# Mutating a minibinder against a Devosia TIGR02301 family protein

The surface covered by the binder on this TIGR02301 family protein from Devosia was mostly helical, with nonpolar and aromatic side chains interspersed with charged and polar ones. The 67-residue minibinder laid its first helix along this surface and added contacts from its third. All structures and outcomes were computed rather than measured, with changes in binding reflecting how a structure prediction model judged each variant's interface.

Target sequence: MDAMARLFKAMIVMLTLGLSASPAMAIDPLYQREMERLAEIMGSLYFLQPLCKAGNTDWRAQMSDLISLDEPDEDRRQRLAGAFNGGYTAYARFHRACTPAAHEALTRLLAEAERTARDIHTRFAE

Starting binder sequence: MKLSEKEIKEEGEYQVMYLIGFLYLLKSAKKNKSLSKEDIKLFKKLEKEMEPEDFKKVAKKIKKALQ

Predicted structure:
């Protein structure tokens, strides 16, 4: 009986502590949305550039570097990793060769990477 | 301005590299309150290669972190 009550109270305390910590995970930096989009773009480029033989940039390694330097909490890290993986699968599921459409997507994604990285610079400098 | 396909590729890759370099310098400045010889080399590379308005903004942030 006494051990069961201690376990129950410990469970309640752990639940309340977890709930108290939630607000910190809900506050994103101003650049979070742009960082997620950049992560998604980098994931798509990680698939498309080798497919089209259009460069040797290691977008997965660069994403890993960005995450390490950004030092996100676990929730933000998971969203960034998920965005990268989502970007990869968006093209990997349906593209088997470097068609003209795949090549056009590659070009557009590289142009968006440029703009998105510059937007992140601006939001960081704020 | 219209950029060639090669220029579009290079700009996308370069801007991501500049972002990584900026974050590296910012983290180093916050941690150490100084820039190593390698950090200064990277800082000068960003100054040379980034658009001047972009570099001015990121340089201001790095200098503030050194204080």
């Amino acid at each position: 009986m006494d051990a069961m009550a201690r376990l129950f109270k410990a469970m309640i305390v752990m639940l309340t502590l977890g709930l108290s910590a939630s607000p910190a995970m809900a506050i994103d930096p101003l650049y979070q949305r742009e960082m997620e989009r950049l992560a998604e773009i980098m994931g798509s480029l990680y698939f498309l550039q080798p497919l089209c033989k259009a460069g040797n940039t290691d977008w997965r390694a660069q994403m890993s570097d960005l995450i390490s330097l950004d030092e996100p909490d676990e929730d933000r890290r998971q969203r960034l990793a998920g965005a990268f993986n989502g970007g990869y699968t968006a093209y990997a599921r349906f593209h088997r060769a470097c068609t003209p459409a795949a090549h056009e997507a590659l070009t557009r994604l590289l142009a968006e990477a440029e703009r998105t990285a510059r937007d992140i610079h601006t939001r960081f400098a704020e | 301005m219209k950029l060639s396909e090669k220029e579009i590729k290079e700009e996308g890759e370069y801007q991501v590299m500049y972002l990584i370099g900026f974050l590296y310098l910012l983290k180093s400045a916050k941690k150490n309150k100084s820039l190593s010889k390698e950090d200064i080399k990277l800082f000068k590379k960003l100054e040379k290669e980034m658009e001047p308005e972009d570099f001015k903004k990121v340089a201001k942030k790095i200098k503030k972190a050194l204080q």

Each round mutated the working design, meaning the best binder up to that point.

## 1. L19M, L23F and K27V

The helix 1 mutations L19M, L23F and K27V came out far behind the starting design in the prediction. Originally, binder L19 had packed against target L66, I120 and H121, binder L23 against target L69 and F124, and binder K27 had paired with target E71. The variant could not be placed reliably, so its contacts offered no explanation.

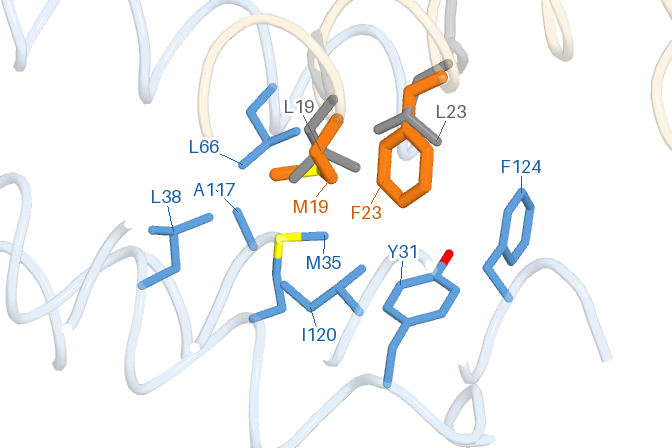
L23F and L19M near target Y31, L66, I120 and F124, with old side chains in gray, new ones in orange and target residues in blue. These views use one predicted model apiece and draw its polar contacts as dashes; a bond that most other predictions lack is treated as absent in the text.

## 2. G12I, F22Y and K57M

Combining G12I, F22Y and K57M put the binder far behind in the prediction, without a dependable binding mode. Binder G12 had grazed target W59, L110 and E114, while binder F22 and K57 had met target F124 and A125, respectively. A branched isoleucine may have been too bulky in place of glycine, although its effect was not isolated.

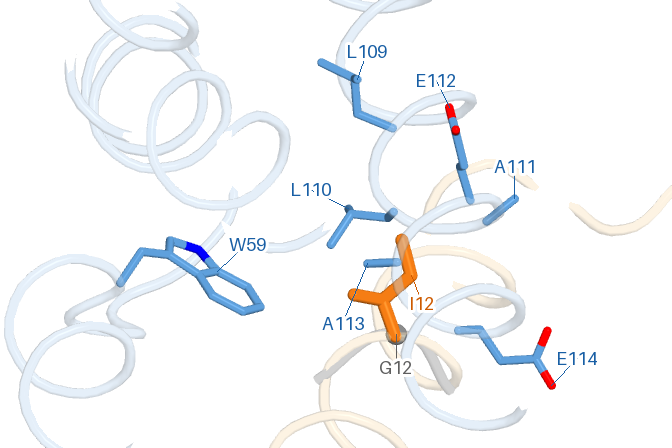
G12I near target W59, L110 and E114, with the variant laid onto the earlier design's pose.

## 3. G12A

G12A came out ahead in the prediction and entered the working design. The added methyl group rested against target L110, which glycine had only brushed. Binder V16 also gained contact with target Q62, while binder E13 lost its hydrogen bond to target Q49. Alanine plausibly filled a small gap and steadied helix 1, since it favors helices more than glycine does.

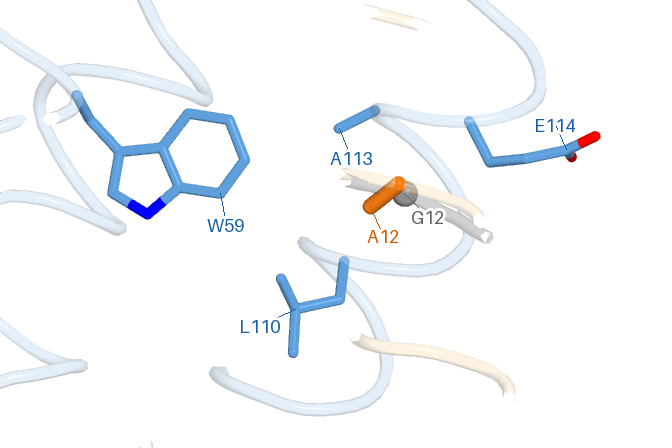
G12A beside target W59, L110, A113 and E114.

## 4. E5H, F22M and D54W

With E5H, F22M and D54W, the variant fell far behind in the prediction. Binder position 5 switched its hydrogen bond from target H103 to T107, and binder M22 retained contact with target F124. In helix 3, tryptophan lay against target H121 but gave up aspartate's salt bridge to target R118. That loss may have mattered, although binder E51 took over the pairing.

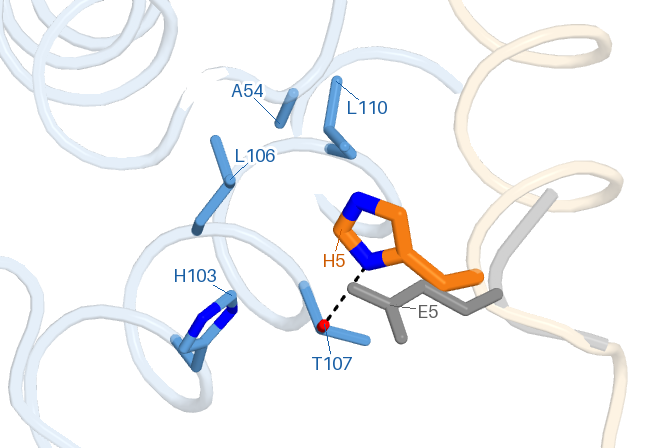
E5H near target H103, L106 and T107.

## 5. K27V

On its own, K27V came out far behind in the prediction. Lysine's salt bridge to target E71 gave way to a nonpolar contact with target L69, and binder Q15 lost contact with target R118. Binder K31 paired with target E71 instead, without rescuing the design, suggesting that a long, positive side chain was useful specifically at position 27.

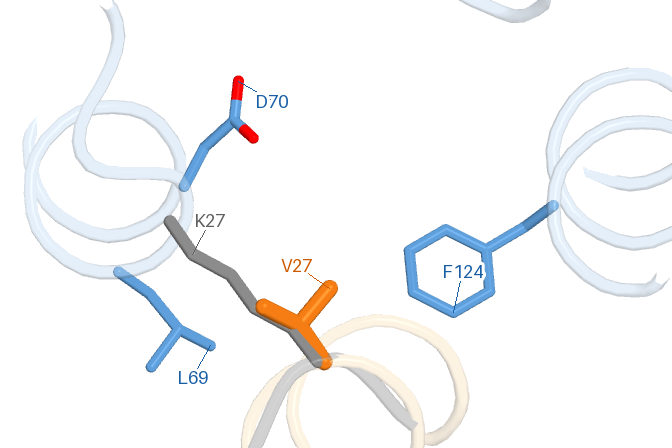
K27V near target L69, D70 and F124, with the old binder laid onto the new pose.

## 6. A12N, Q15E and L19I

The prediction placed A12N, Q15E and L19I far behind and gave no trustworthy pose. Binder A12 had touched target L110, and binder L19 had sat among target L66, I120 and H121. Binder Q15 had lain against target E114 and R118, so a glutamate there might have been repelled by the former, but the cause remained unresolved.

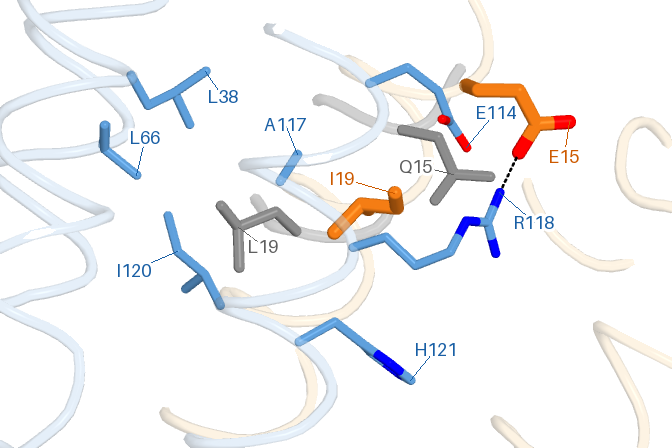
L19I and Q15E near target L66, E114, R118 and H121.

## 7. I8F, E13I and L23K

I8F, E13I and L23K together finished far behind in the prediction, with the binder's placement uncertain. The mutations enlarged a side chain facing target L110 and A111, removed a hydrogen-bonding partner of target T57, and put a charge where leucine had met target L69 and F124. Any of these could have been costly.

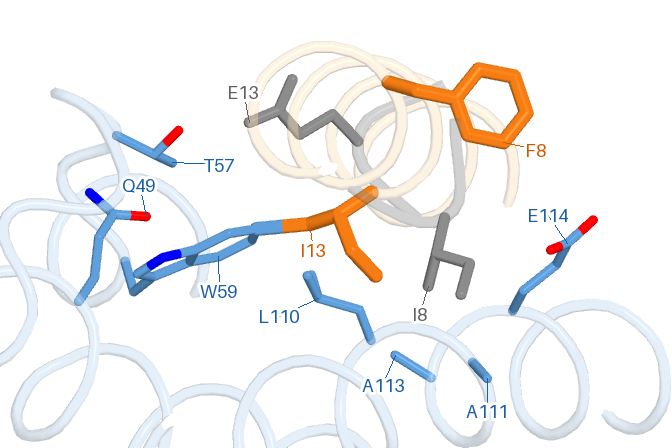
E13I and I8F near target T57, W59, L110 and A111.

## 8. K57Y

The helix 3 mutation K57Y came out far behind in the prediction. Lysine had hydrogen-bonded to target T122 and touched target A125, whereas tyrosine merely rested on T122. Target R118 also lost contact with binder Q15 and paired with binder E11. A flexible, charged side chain apparently suited this end of the target better than a rigid ring.

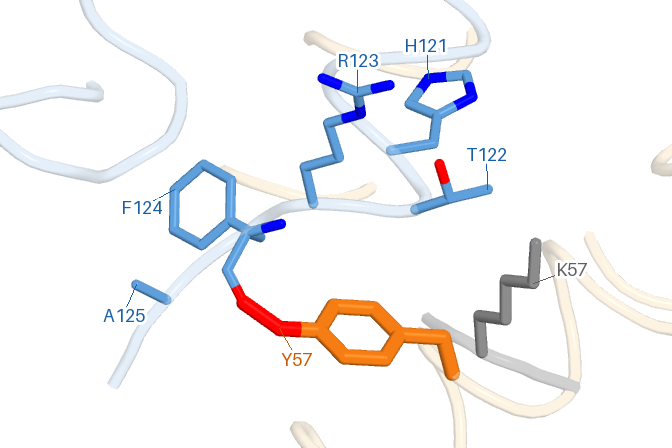
K57Y beside target T122 and A125.

## 9. V16S

V16S left the binder far behind in the prediction. Valine, midway along helix 1, had packed against target W59 and Q62, but serine scarcely reached them. New contacts elsewhere with target H121 and T122 did not compensate. The small hydroxyl-bearing side chain probably left a nonpolar space underfilled.

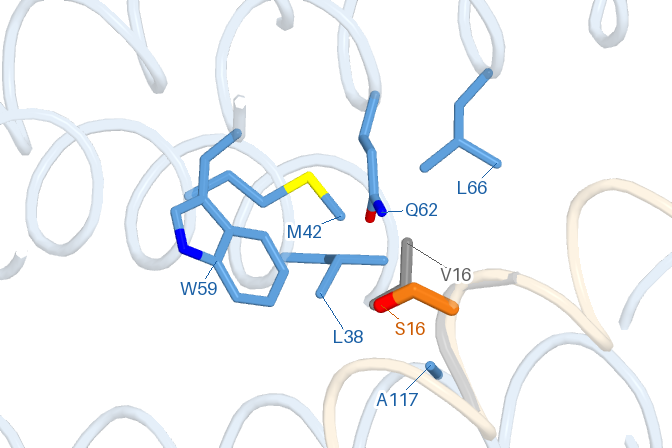
V16S among target M42, W59, Q62 and A117.

## 10. L23F

Tried alone, L23F came out ahead in the prediction and was carried forward with A12. Leucine had contacted target L69 and F124; phenylalanine kept L69, left F124 and reached target Y31, M35, D70 and I120. Binder F22 also gained contact with target H121, and binder D54 and K57 packed against target T122. The larger ring seemed to fill a mostly hydrophobic pocket more completely. In round 1, any such benefit may have been masked by the accompanying mutations, which included K27V.

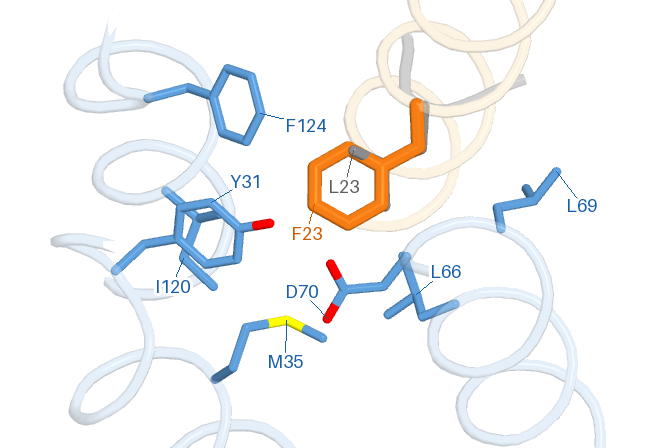
L23F among target Y31, M35, L69, D70 and I120.

## 11. A12R, L26F and D54Q

The variant carrying A12R, L26F and D54Q trailed far behind in the prediction. Binder R12 formed a salt bridge with target E114 and binder F26 reached target F124, but position 54 lost its salt bridge to target R118. Binder I8 also came away from target L110 and A111, hinting that the long arginine crowded this part of the interface.

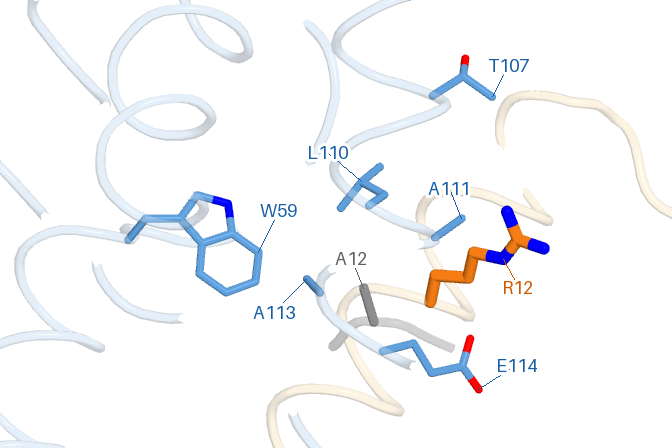
A12R near target L110, A111 and E114.

## 12. I8L, K9E and I20K

I8L, K9E and I20K moved the binder ahead in the prediction, and all three joined the working design. Binder L8 added target T107 to the contacts with L110 and A111. Binder E9 retained lysine's contact with target L110 and reached a target loop, hydrogen-bonding to the backbone of N56 and T57 and to the T57 side chain.

Where isoleucine had packed against target Q62 and L66, binder K20 kept the L66 contact, hydrogen-bonded to Q62 and formed a salt bridge with target D65. Binder A12 shifted from target L110 to E114. Better polar pairing was a plausible source of the gain, though no single mutation could be credited.

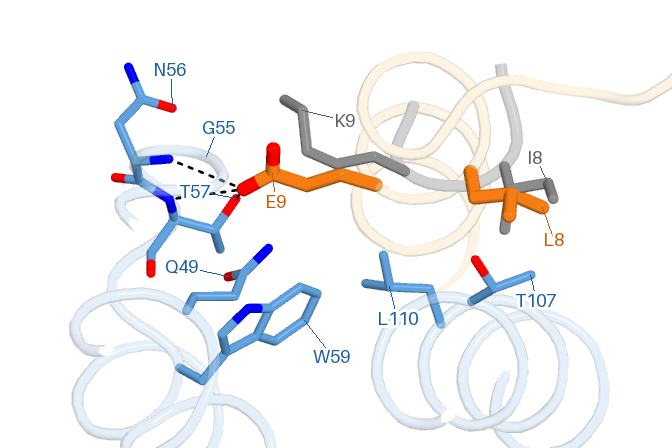
K9E and I8L near target N56, T57, T107 and L110.

## 13. E5D, E11D and Y18W

E5D, E11D and Y18W came out far behind in the prediction. Binder D5 kept the hydrogen bond to target H103, binder D11 eased a close approach to the like-charged target E114, and position 18 still only skimmed target H121. These local changes did not explain the result, although helix 3 lost contacts with target H121 and T122.

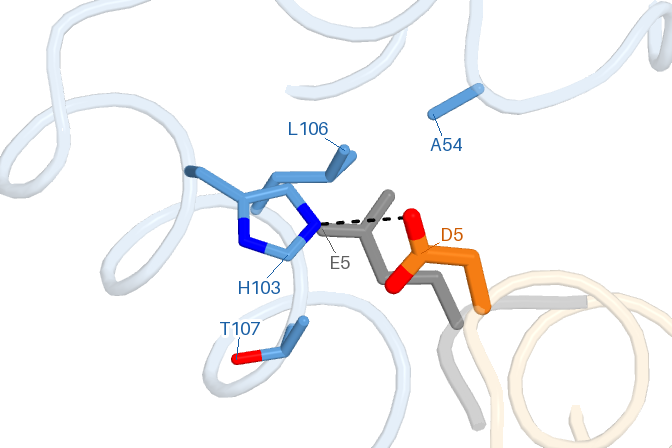
E5D beside target A54, H103 and L106.

## 14. Q15R

The single mutation Q15R landed far behind in the prediction. In the working design, glutamine lay against target E114 and R118 and hydrogen-bonded to target H121. Arginine gained a salt bridge with target E114, but lost the hydrogen bond and brought its positive charge close to target R118. Those costs may have outweighed the new pairing.

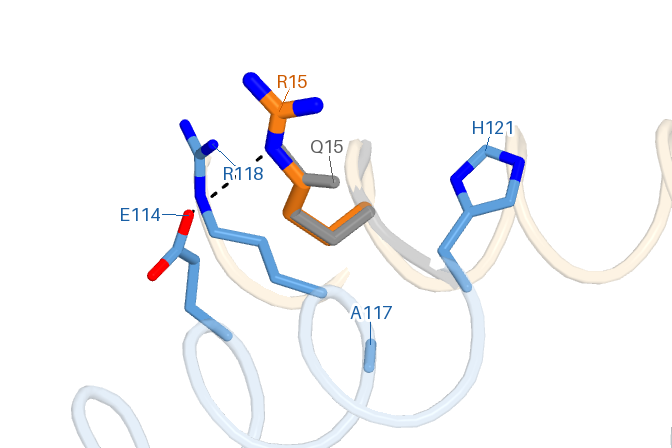
Q15R among target E114, A117, R118 and H121.

## 15. Q15Y

Q15Y also came out far behind in the prediction. Tyrosine preserved the packing against target E114 and R118 but not the hydrogen bond to target H121. Because this replacement was uncharged, added bulk or the missing bond accounted for rounds 14 and 15 more plausibly than repulsion alone.

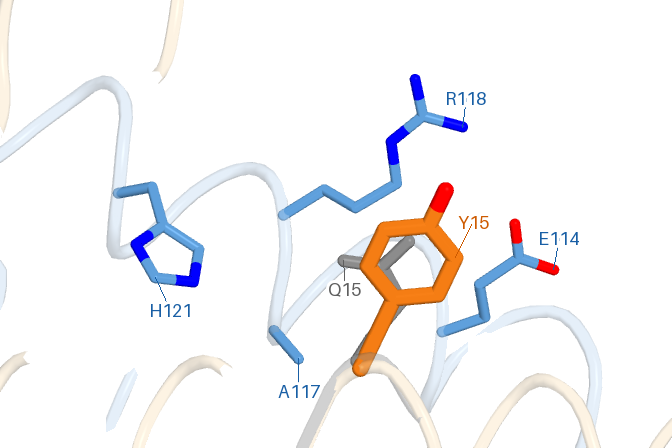
Q15Y beside target E114, R118 and H121.

## 16. L19Y

L19Y came out about level in the prediction, and the working design kept leucine. Tyrosine maintained the contacts with target L66, A117, I120 and H121 and added L38, but neighboring binder F23 lost target M35 and L66. The two rings may have competed for space, cancelling any gain.

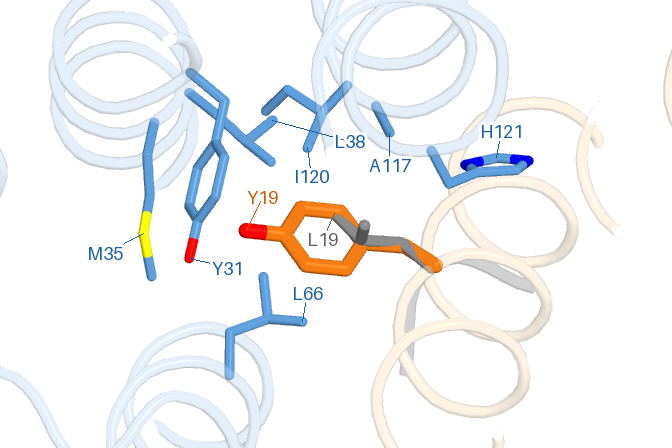
L19Y among target L38, L66, A117, I120 and H121.

## 17. Q15S, K20Y and F22D

Together, Q15S, K20Y and F22D fell far behind in the prediction. Binder S15 hydrogen-bonded to target E114 instead of H121, and binder Y20 kept the bond to target Q62 but lost the salt bridge to target D65. Binder D22 hardly reached target H121 and A125, where phenylalanine had packed. Each loss could have contributed.

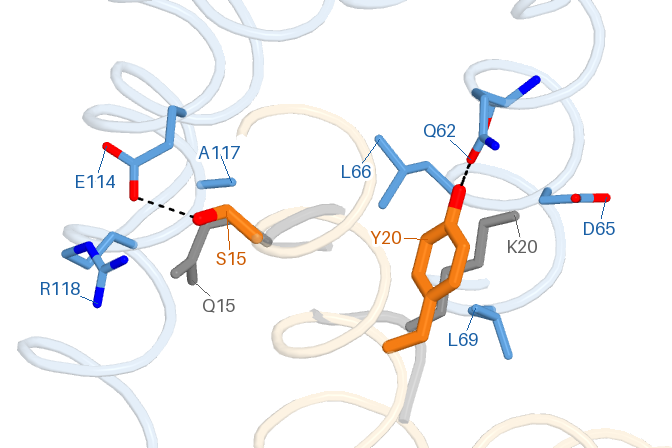
K20Y and Q15S near target Q62, D65, E114 and R118.

## What the target favored

The best design came from round 12, carried I8L, K9E, G12A, I20K and L23F, and finished far ahead of the start in the prediction, with a confidently modelled interface.

Final binder sequence: MKLSEKELEEEAEYQVMYLKGFFYLLKSAKKNKSLSKEDIKLFKKLEKEMEPEDFKKVAKKIKKALQ

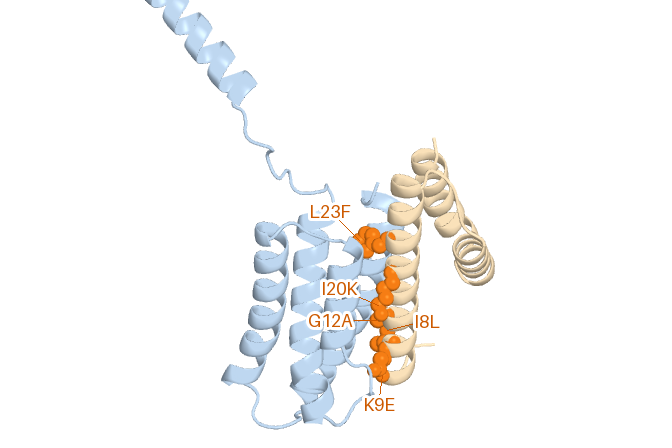
The final complex, with the target in pale blue, the binder in pale orange and side chains that differ from the start as orange spheres.

The predictions favored a nonpolar stripe along binder helix 1, sized to the surface beneath it. This meant a small alanine at position 12, valine at 16 against target M42 and L66, leucine or tyrosine at 19, and phenylalanine at 23 reaching target Y31, M35 and I120. Binder L8 extended the stripe toward target L110.

Around it, the predictions favored matched polar partners: binder Q15 with target H121, binder K27 with target E71 and binder K57 beside target T122. Binder E9 at the target's N56–T57 loop, binder K20 at target D65 and binder D54 at target R118 fitted this pattern, though these positions were changed only in combination.

The changes to avoid, by these predictions, were serine at binder position 16, bulky replacements at 15, valine at 27 and tyrosine at 57. Residues larger than alanine at 12 were also suspect, but were never tested alone.